Biochemist: The target is a Halobacterial output domain-containing protein from Halobacteria.

Target sequence: MSDCRGSANPPQSTKVVEAVADELDVDPTDLEIPLTEVIDSDALDALLKGQDRSSSIRFSYYGYQVVVKGNGQVVLTENT

Starting minibinder: EEEDEDGFRIVLNYPDAEDEEAIEEALEEVAERLRERVKSVNVRVRGKSIEVSVPDSGSQKEVLRLFVKYLEEVMDDLEDLLELQ

Structure prediction before any mutation:
């Protein structure tokens, strides 16, 4: 039995949206500011593809500093 | 004493790269291209790692897009050079 890992592994951009929505206590589809408005989600995914936790990107989204590590970990810090 | 904890920042490391001089030169090329296009960018290359930052989040979308574009172009060129050796 083979797994479709590509389908079951959400990209880093999806993990960011889910993390922000969870912190705001809303459904991800209810976010008024889409991630693509503040950052190129395809570039984000391409940047971290194949990277480990020593690589990371930090950007602003929804009033958070969002850190995404190459292993897929997402950390949110308030921007105040 | 002030930490650079806010704003846009990328850190990439290439620990698996076998040729440290080649990877460092490739990363320096990326840094030069990015500095030509983004006036506010701070870029540092140290061995097999590169750090990119801007203090203003308004530039983060453009900086990420350009960085990834240049990185892919330069890494493709690096692969070609290594094959010629």
């Amino acid at each position: 039995m083979s797994d479709c890992r590509g389908s079951a592994n959400p990209p880093q951009s999806t993990k960011v949206v889910e993390a922000v929505a969870d912190e705001l206590d809303v459904d991800p589809t209810d976010l008024e500011i889409p991630l693509t408005e503040v950052i190129d989600s395809d570039a984000l995914d391409a940047l971290l593809k194949g990277q480990d936790r020593s690589s990371s990107i930090r950007f602003s989204y929804y009033g958070y500093q969002v850190v995404v590590k190459g292993n897929g970990q997402v950390v949110l810090t308030e921007n105040t | 004493e002030e930490e650079d904890e806010d704003g846009f920042r990328i850190v990439l490391n290439y620990p698996d790269a076998e040729d440290e001089e080649a990877i460092e030169e490739a990363l320096e090329e990326v840094a030069e291209r990015l500095r030509e296009r983004v006036k506010s960018v701070n870029v540092r290359v140290r061995g097999k790692s590169i750090e990119v930052s801007v203090p203003d989040s308004g530039s983060q979308k453009e900086v990420l897009r350009l960085f990834v574009k240049y990185l892919e172009e330069v890494m493709d060129d690096l692969e070609d050079l290594l094959e010629l050796q």

Structural biologist: All the structures and effects here come from computational predictions evaluated at the interface, not from measurements.

Biochemist: What do Val11Asn and Pro15Tyr do to the binder?

Structural biologist: Predicted affinity is about the same, so the starting design remains the reference. Position 11, in the binder's first strand, pairs with target Ser56 through a backbone hydrogen bond, which asparagine makes just as valine does. In the following loop, proline grazes target Asp52 and tyrosine grazes Ser54.

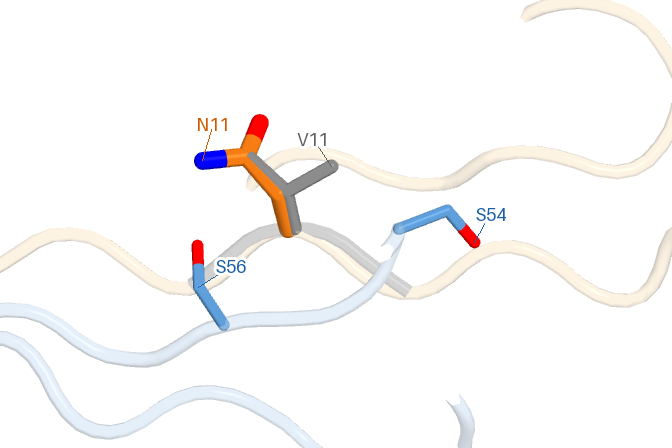
Val11Asn beside target Ser54 and Ser56, with the old side chain gray, the new one orange and target residues blue. The close-ups each come from a single predicted structure, whose polar contacts are dashed; the text goes by what most predictions agree on, which may be fewer bonds.

Biochemist: And Gly7Leu with Val11Phe?

Structural biologist: The calculation is indifferent, and the reference stays. Phenylalanine keeps the backbone bond and adds packing against target Ser54, while strand position 7 remains at the fringe. Position 11 seems to matter mainly for its backbone.

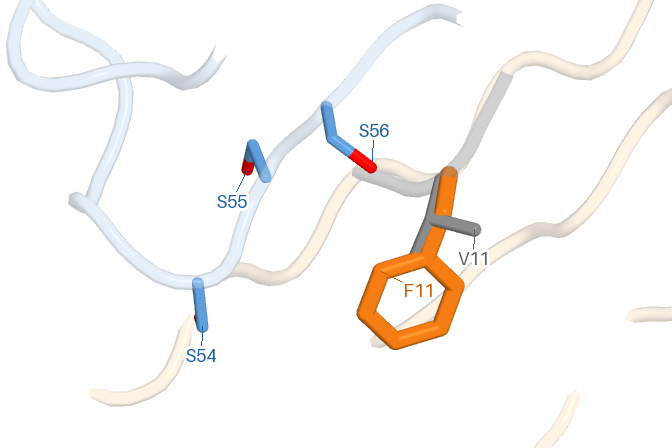
Val11Phe with target Ser54, Ser55 and Ser56.

Biochemist: What about Tyr14Ile and Glu72Val?

Structural biologist: Predicted binding is essentially unchanged, and neither is kept. Binder Tyr14, in a loop, only brushes target Gln51, and Glu72, on the second helix, only brushes Ala46. Their replacements make no steady contact, but there is probably little to lose.

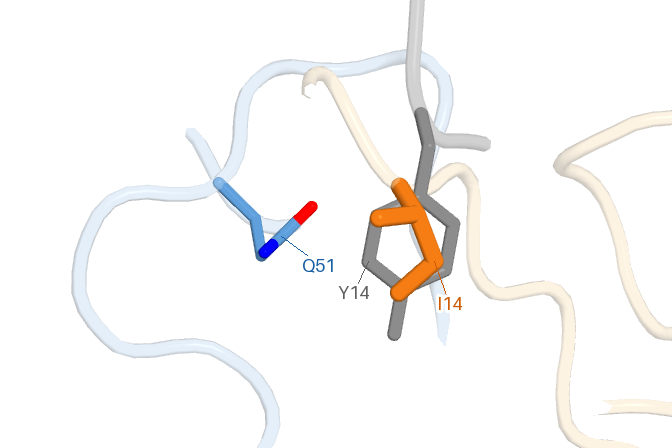
Tyr14Ile near target Gln51.

Biochemist: How do Leu12Asn and Gln60Tyr fare?

Structural biologist: They are predicted to destabilize the complex and are dropped. On the binder's strand, Leu12 packs against target Leu47 and Gln51; asparagine trades that for a hydrogen bond to Ser55. On the second helix, Gln60 hydrogen-bonds to the backbone of target Val38 and Ser60 and rests against Phe59, whereas tyrosine merely grazes Val38. Either loss could be responsible.

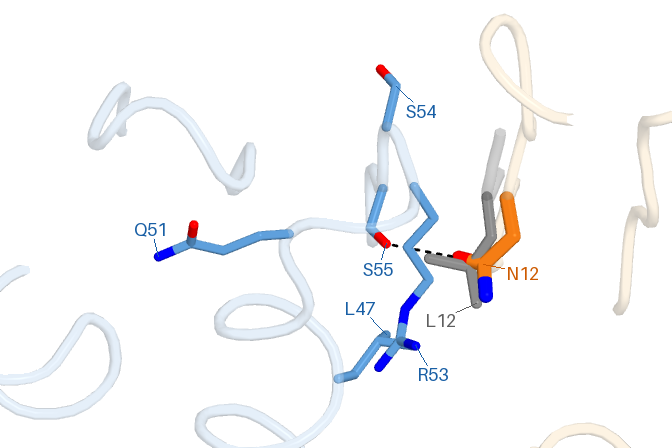
Leu12Asn among target Leu47, Gln51, Ser54 and Ser55.

Biochemist: What happens with Ser57Gln and Lys61His?

Structural biologist: The design is predicted to bind about as well, so the reference stands. Binder loop position 57 hardly reaches target Ser60 either way. Like lysine, histidine at helix position 61 bonds to the backbone of target Thr36 and lies against Val38 and Ile39. It also engages Asp40, without evident benefit.

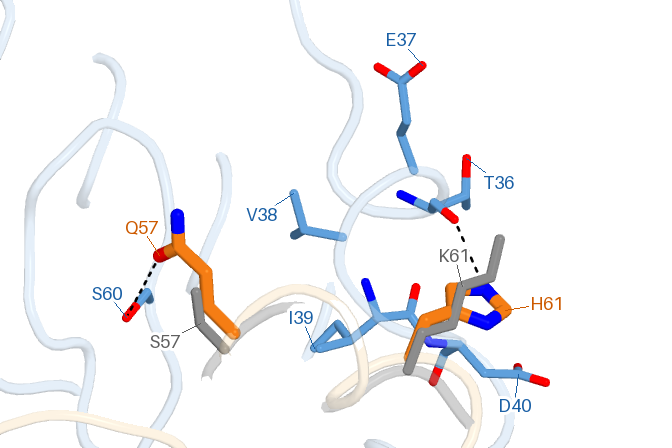
Lys61His and Ser57Gln with target Thr36, Val38, Ile39, Asp40 and Ser60.

Biochemist: Next come Gly7Ala and Val68His.

Structural biologist: This variant is predicted to bind more tightly and becomes the reference. Valine at 68, on the binder's second helix, covers target Ala43 and Leu47; the longer histidine also reaches Ala46. Ala7 remains peripheral, though it may steady the strand, being less flexible than glycine. Broader coverage of the target helix is a plausible cause, but the mutations cannot be separated.

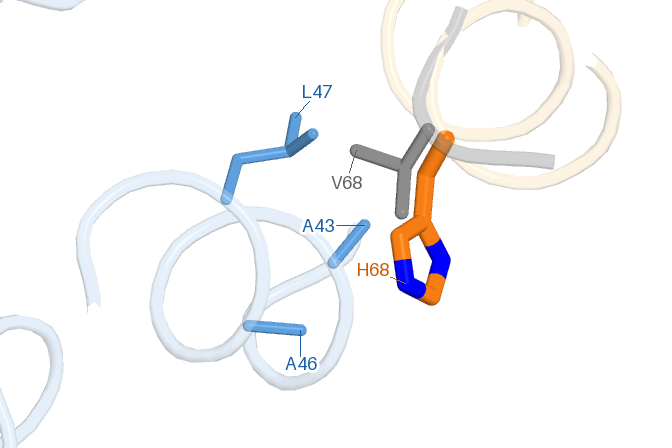
Val68His beside target Ala43, Ala46 and Leu47.

Biochemist: With those in place, what do Glu3Asn and Asp6Asn do?

Structural biologist: They leave predicted affinity about level and are not retained. Both sit in the binder's opening loop, which bonds through its backbone to target Arg58. That bond survives at position 6 and disappears at 3. Neither acidic side chain appears essential.

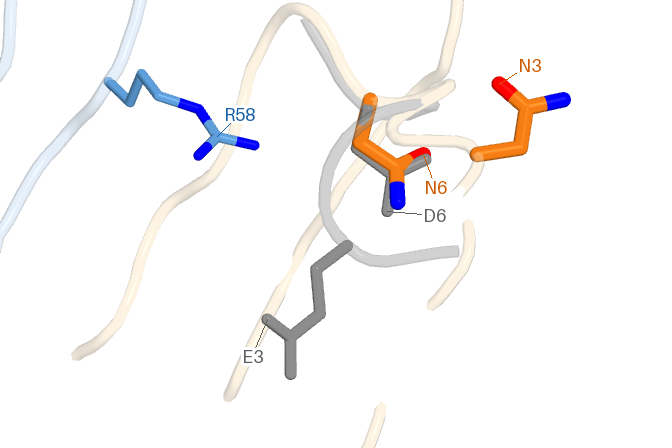
Asp6Asn and Glu3Asn near target Arg58.

Biochemist: And Ser57Asn with Leu64Lys?

Structural biologist: The calculation strongly disfavors them, and they are discarded. No reliable bound arrangement emerges, so the new contacts are unknown. In the reference, Leu64 projects from the binder's second helix into a hydrophobic patch of target Ile39, Ala43, Leu44 and Leu47. Burying a charge there is a likelier culprit than changing peripheral position 57.

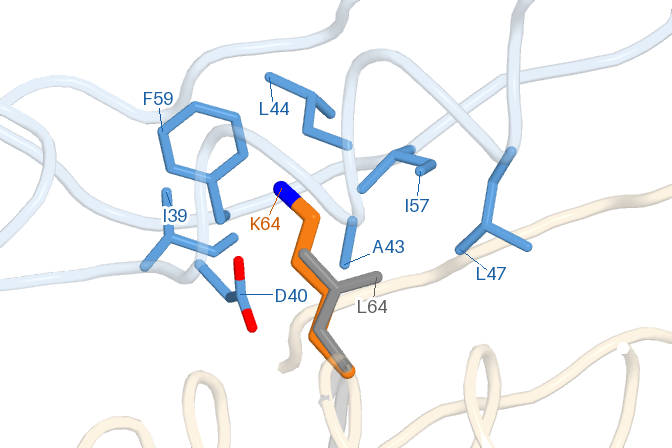
Leu64Lys, laid onto the earlier design's pose, among target Ile39, Ala43, Leu44 and Leu47.

Biochemist: How about Phe8Gln and Gln60Asn?

Structural biologist: Predicted affinity is lower, so the reference holds. Phe8, on the binder's strand, packs against target Phe59; glutamine sits against Ile39 instead. Asparagine at 60 has glutamine's amide but is shorter, and it loses the bonds to the target backbone. Reach may matter as much as chemistry there.

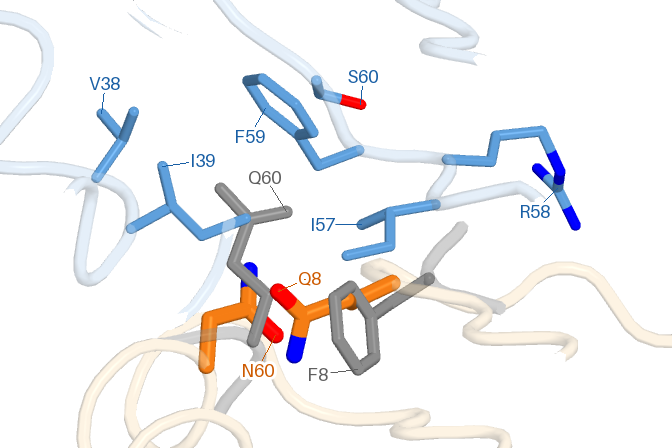
Phe8Gln and Gln60Asn with target Val38, Ile39, Phe59 and Ser60.

Biochemist: What comes of Glu3His and Phe8Gly?

Structural biologist: The pair is predicted to bind worse and is set aside. His3 loses the backbone bond to target Arg58, but so does Asn3 without penalty, which points toward position 8. Glycine has no side chain to cover target Phe59, and binder Gln60 also loses its packing there.

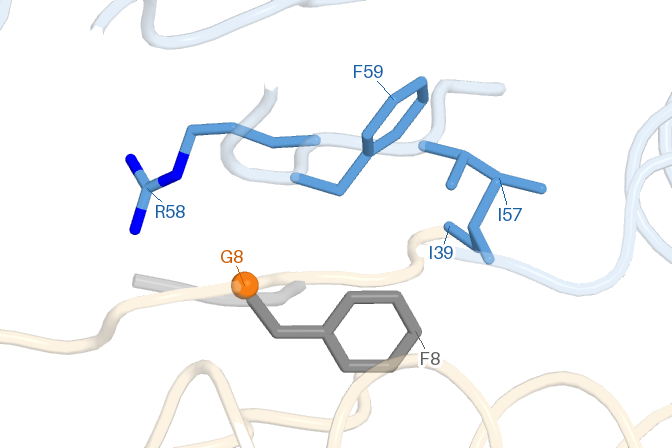
Phe8Gly beside target Ile39, Arg58 and Phe59.

Biochemist: And Ser57Thr with Leu64His?

Structural biologist: They are predicted to destabilize the complex severely, and neither stays. Thr57 skims target Ser60, as serine does. His64 still meets target Ile39, Ala43 and Leu44, even bonding to the Leu44 backbone, but loses Leu47. A hydrogen bond apparently cannot pay for placing a polar ring in this greasy patch.

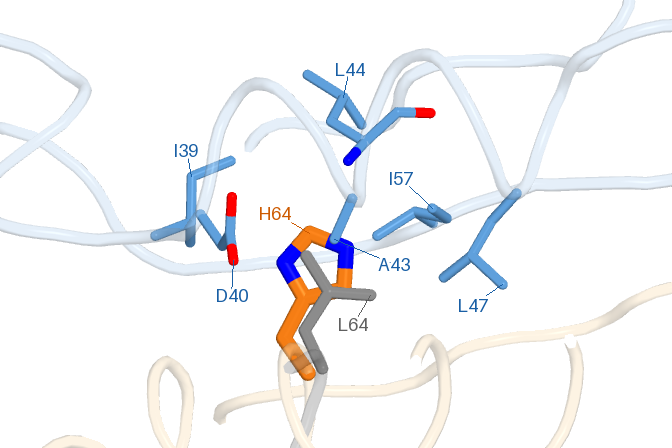
Leu64His among target Ile39, Ala43, Leu44 and Leu47.

Biochemist: What do Asn13Ser and Gln60Leu give?

Structural biologist: A design predicted to bind more weakly, leaving the reference in place. At the end of the binder's strand, serine keeps some of asparagine's bonds but loses those to target Gln51 and the Ser54 side chain. Leucine at 60 has no polar tip for the target backbone and only grazes Val38 and Phe59. Tyrosine, asparagine and leucine all forfeit Gln60's hydrogen bonds, a likely common cause.

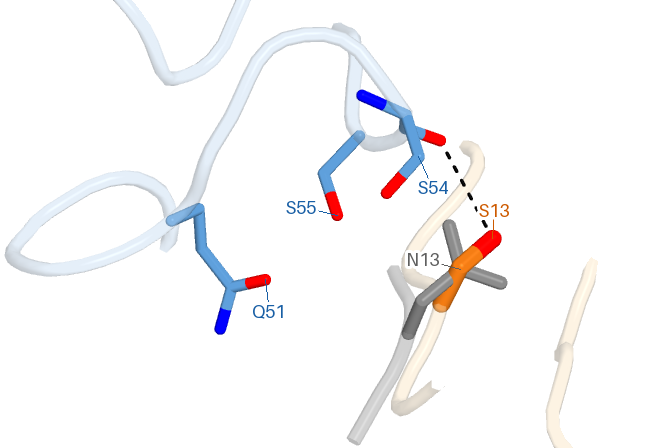
Asn13Ser with target Gln51, Ser54 and Ser55.

Biochemist: What about Glu2Pro and Glu32Arg?

Structural biologist: The calculation favors them, and this becomes the reference. Position 2 is in the binder's opening loop and 32 is in its first helix; neither steadily touches the target before or after, so contacts do not explain the gain. Making the binder less negative might help against an acidic target, but that is conjecture.

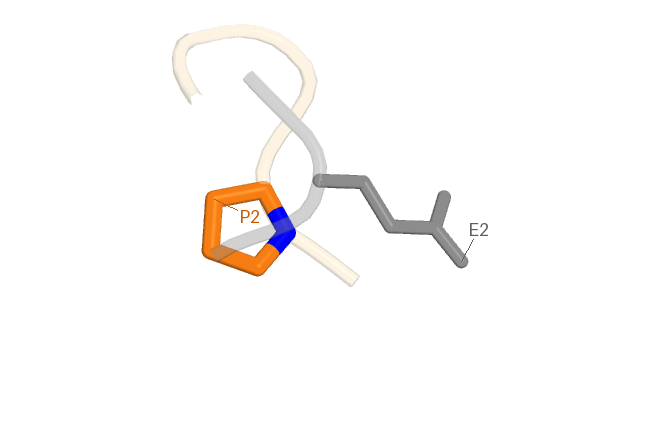
Glu2Pro, with no target residue close enough to be drawn.

Biochemist: On that background, how do Phe8Leu and Arg9Tyr fare?

Structural biologist: Predicted affinity drops, and both are left behind. Binder Phe8 now packs against target Ile39 and Phe59, while leucine makes only glancing contacts, so being hydrophobic may not suffice. Tyrosine at strand position 9 preserves arginine's backbone pairing and packing with target Arg58 and removes the closeness of like charges.

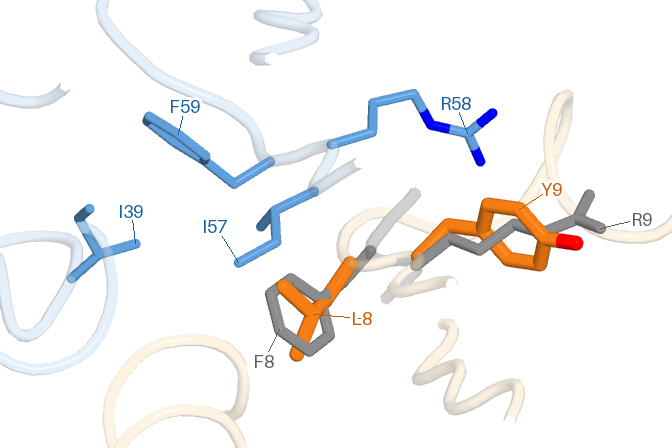
Arg9Tyr and Phe8Leu with target Ile39, Ile57, Arg58 and Phe59.

Biochemist: And Arg9Tyr with Ser57Glu?

Structural biologist: This too is disfavored by the calculation and dropped. Tyr9 again holds target Arg58, and Glu57 gains a hydrogen bond and packing with target Ser60. Binder Leu12 shifts from target Gln51 to Leu47, but the contacts offer no clear explanation. Relieving an apparent charge repulsion evidently guarantees nothing.

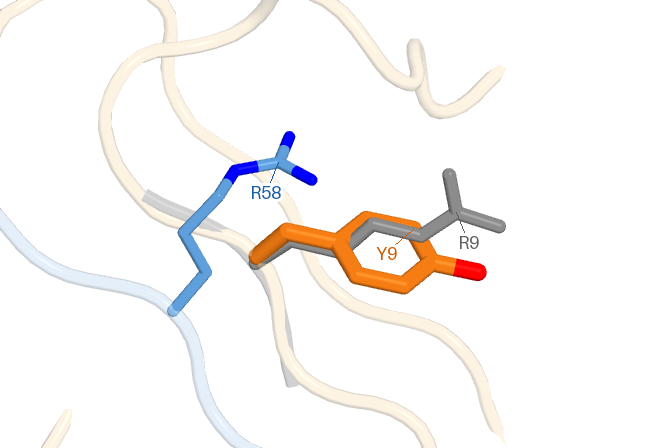
Arg9Tyr beside target Arg58.

Biochemist: What happens with Phe8Val and Leu64Phe?

Structural biologist: They are predicted to bind worse, so the reference is unchanged. Val8 gives up target Ile39 and Phe59. Phe64 keeps Ile39 and Leu44 but exchanges Ala43 and Leu47 for the target's strand residues Ile57 and Phe59. The penalty is milder than with lysine or histidine at 64, consistent with a preference for nonpolar groups, though Val8 clouds the comparison.

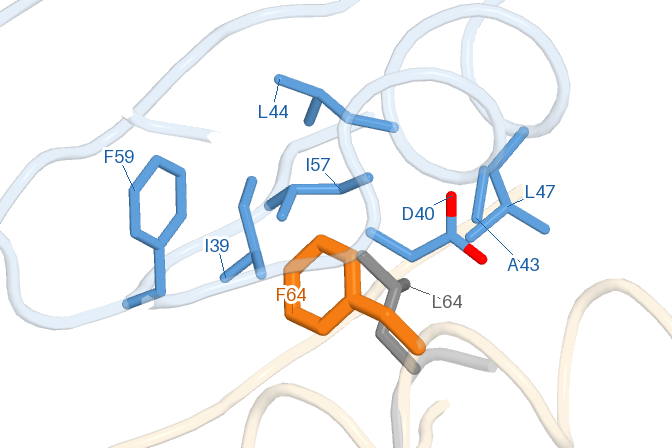
Leu64Phe among target Ile39, Leu44, Ile57 and Phe59.

Biochemist: How about Leu12Gln and Lys61Leu?

Structural biologist: The variant is predicted to bind more weakly and is not kept. Gln12 leaves target Gln51 for Arg53 and Ser55, and neighboring binder Asn13 loses much of its bonding. Leu61 still lies against target Val38 and Ile39 but cannot make the side-chain bond to Thr36 that lysine and histidine both supply. Either mutation may contribute.

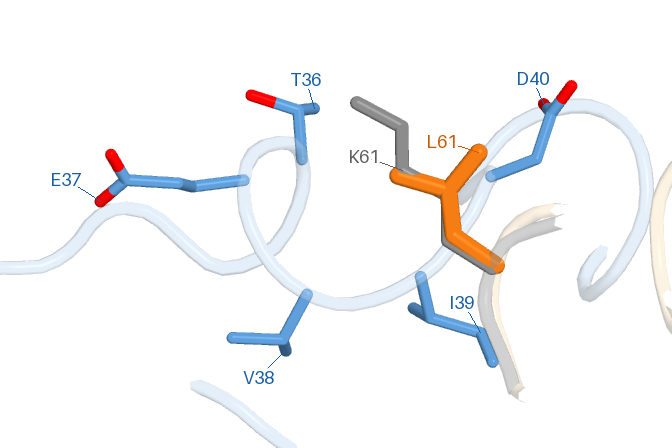
Lys61Leu with target Thr36, Val38 and Ile39.

Biochemist: And Leu12Glu with Asn13Ala?

Structural biologist: Predicted affinity is lower, and the reference stays. Glu12 forms a salt bridge with target Arg53 and a hydrogen bond to Ser55, but abandons Gln51. Ala13 is left with only backbone pairing to Ser54. Every polar replacement for Leu12 turns toward Ser55, suggesting that such exposed bonds are a poor trade for leucine's packing.

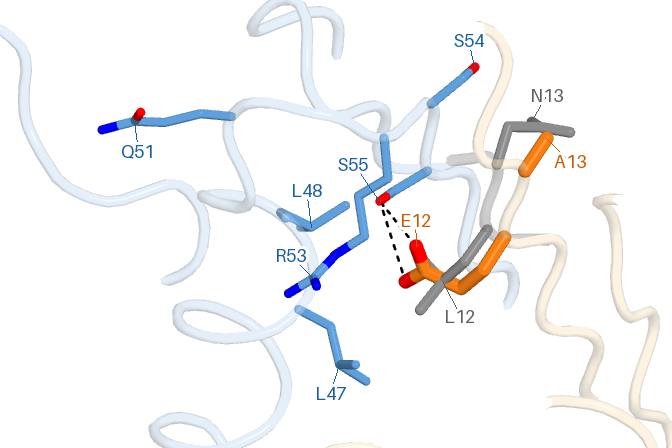
Leu12Glu and Asn13Ala with target Gln51, Arg53, Ser54 and Ser55.

Biochemist: Which design is best overall?

Structural biologist: The one carrying Glu2Pro, Gly7Ala, Glu32Arg and Val68His. It is predicted to bind better than the start, with a confidently modelled interface.

Final sequence: EPEDEDAFRIVLNYPDAEDEEAIEEALEEVARRLRERVKSVNVRVRGKSIEVSVPDSGSQKEVLRLFHKYLEEVMDDLEDLLELQ

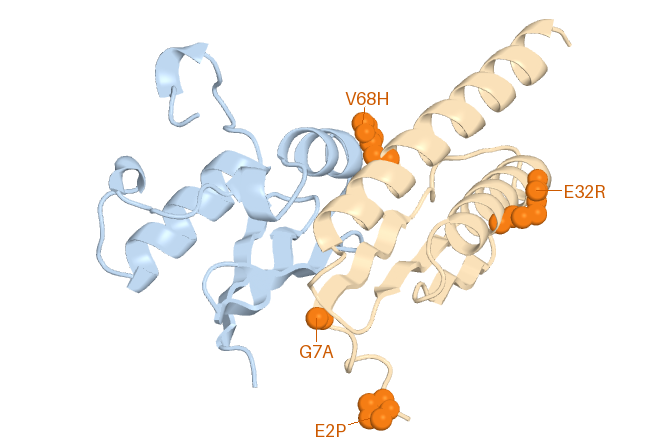
The final complex, with the target pale blue, the binder pale orange and side chains that differ from the start as orange spheres.

Biochemist: So what does this target want from a binder?

Structural biologist: The predictions favor a strand and a helix working together, although paired mutations make each assignment an inference. The binder's strand pairs with target Ser56 and Arg58 through the backbones of positions 11 and 9, and 11 accepts varied side chains. It does best with a large aromatic at 8 against target Ile39 and Phe59, leucine at 12 against Gln51, and asparagine at 13 bonding to Ser54 and Ser55. Ile10 rests on target Ile57 and is never varied.

On the binder's helix, the predictions favor leucine at 64 in the hydrophobic patch, glutamine at 60 to reach the target backbone, and a hydrogen-bond donor such as lysine or histidine at 61. Phe67, also unvaried, covers target Leu47, and histidine at 68 spans Ala43, Ala46 and Leu47.

Above all, they argue against charged or polar groups at binder position 64. They also discourage shrinking Phe8, replacing Gln60, making position 12 polar, or expecting tyrosine at 9 to help just because it removes a like charge.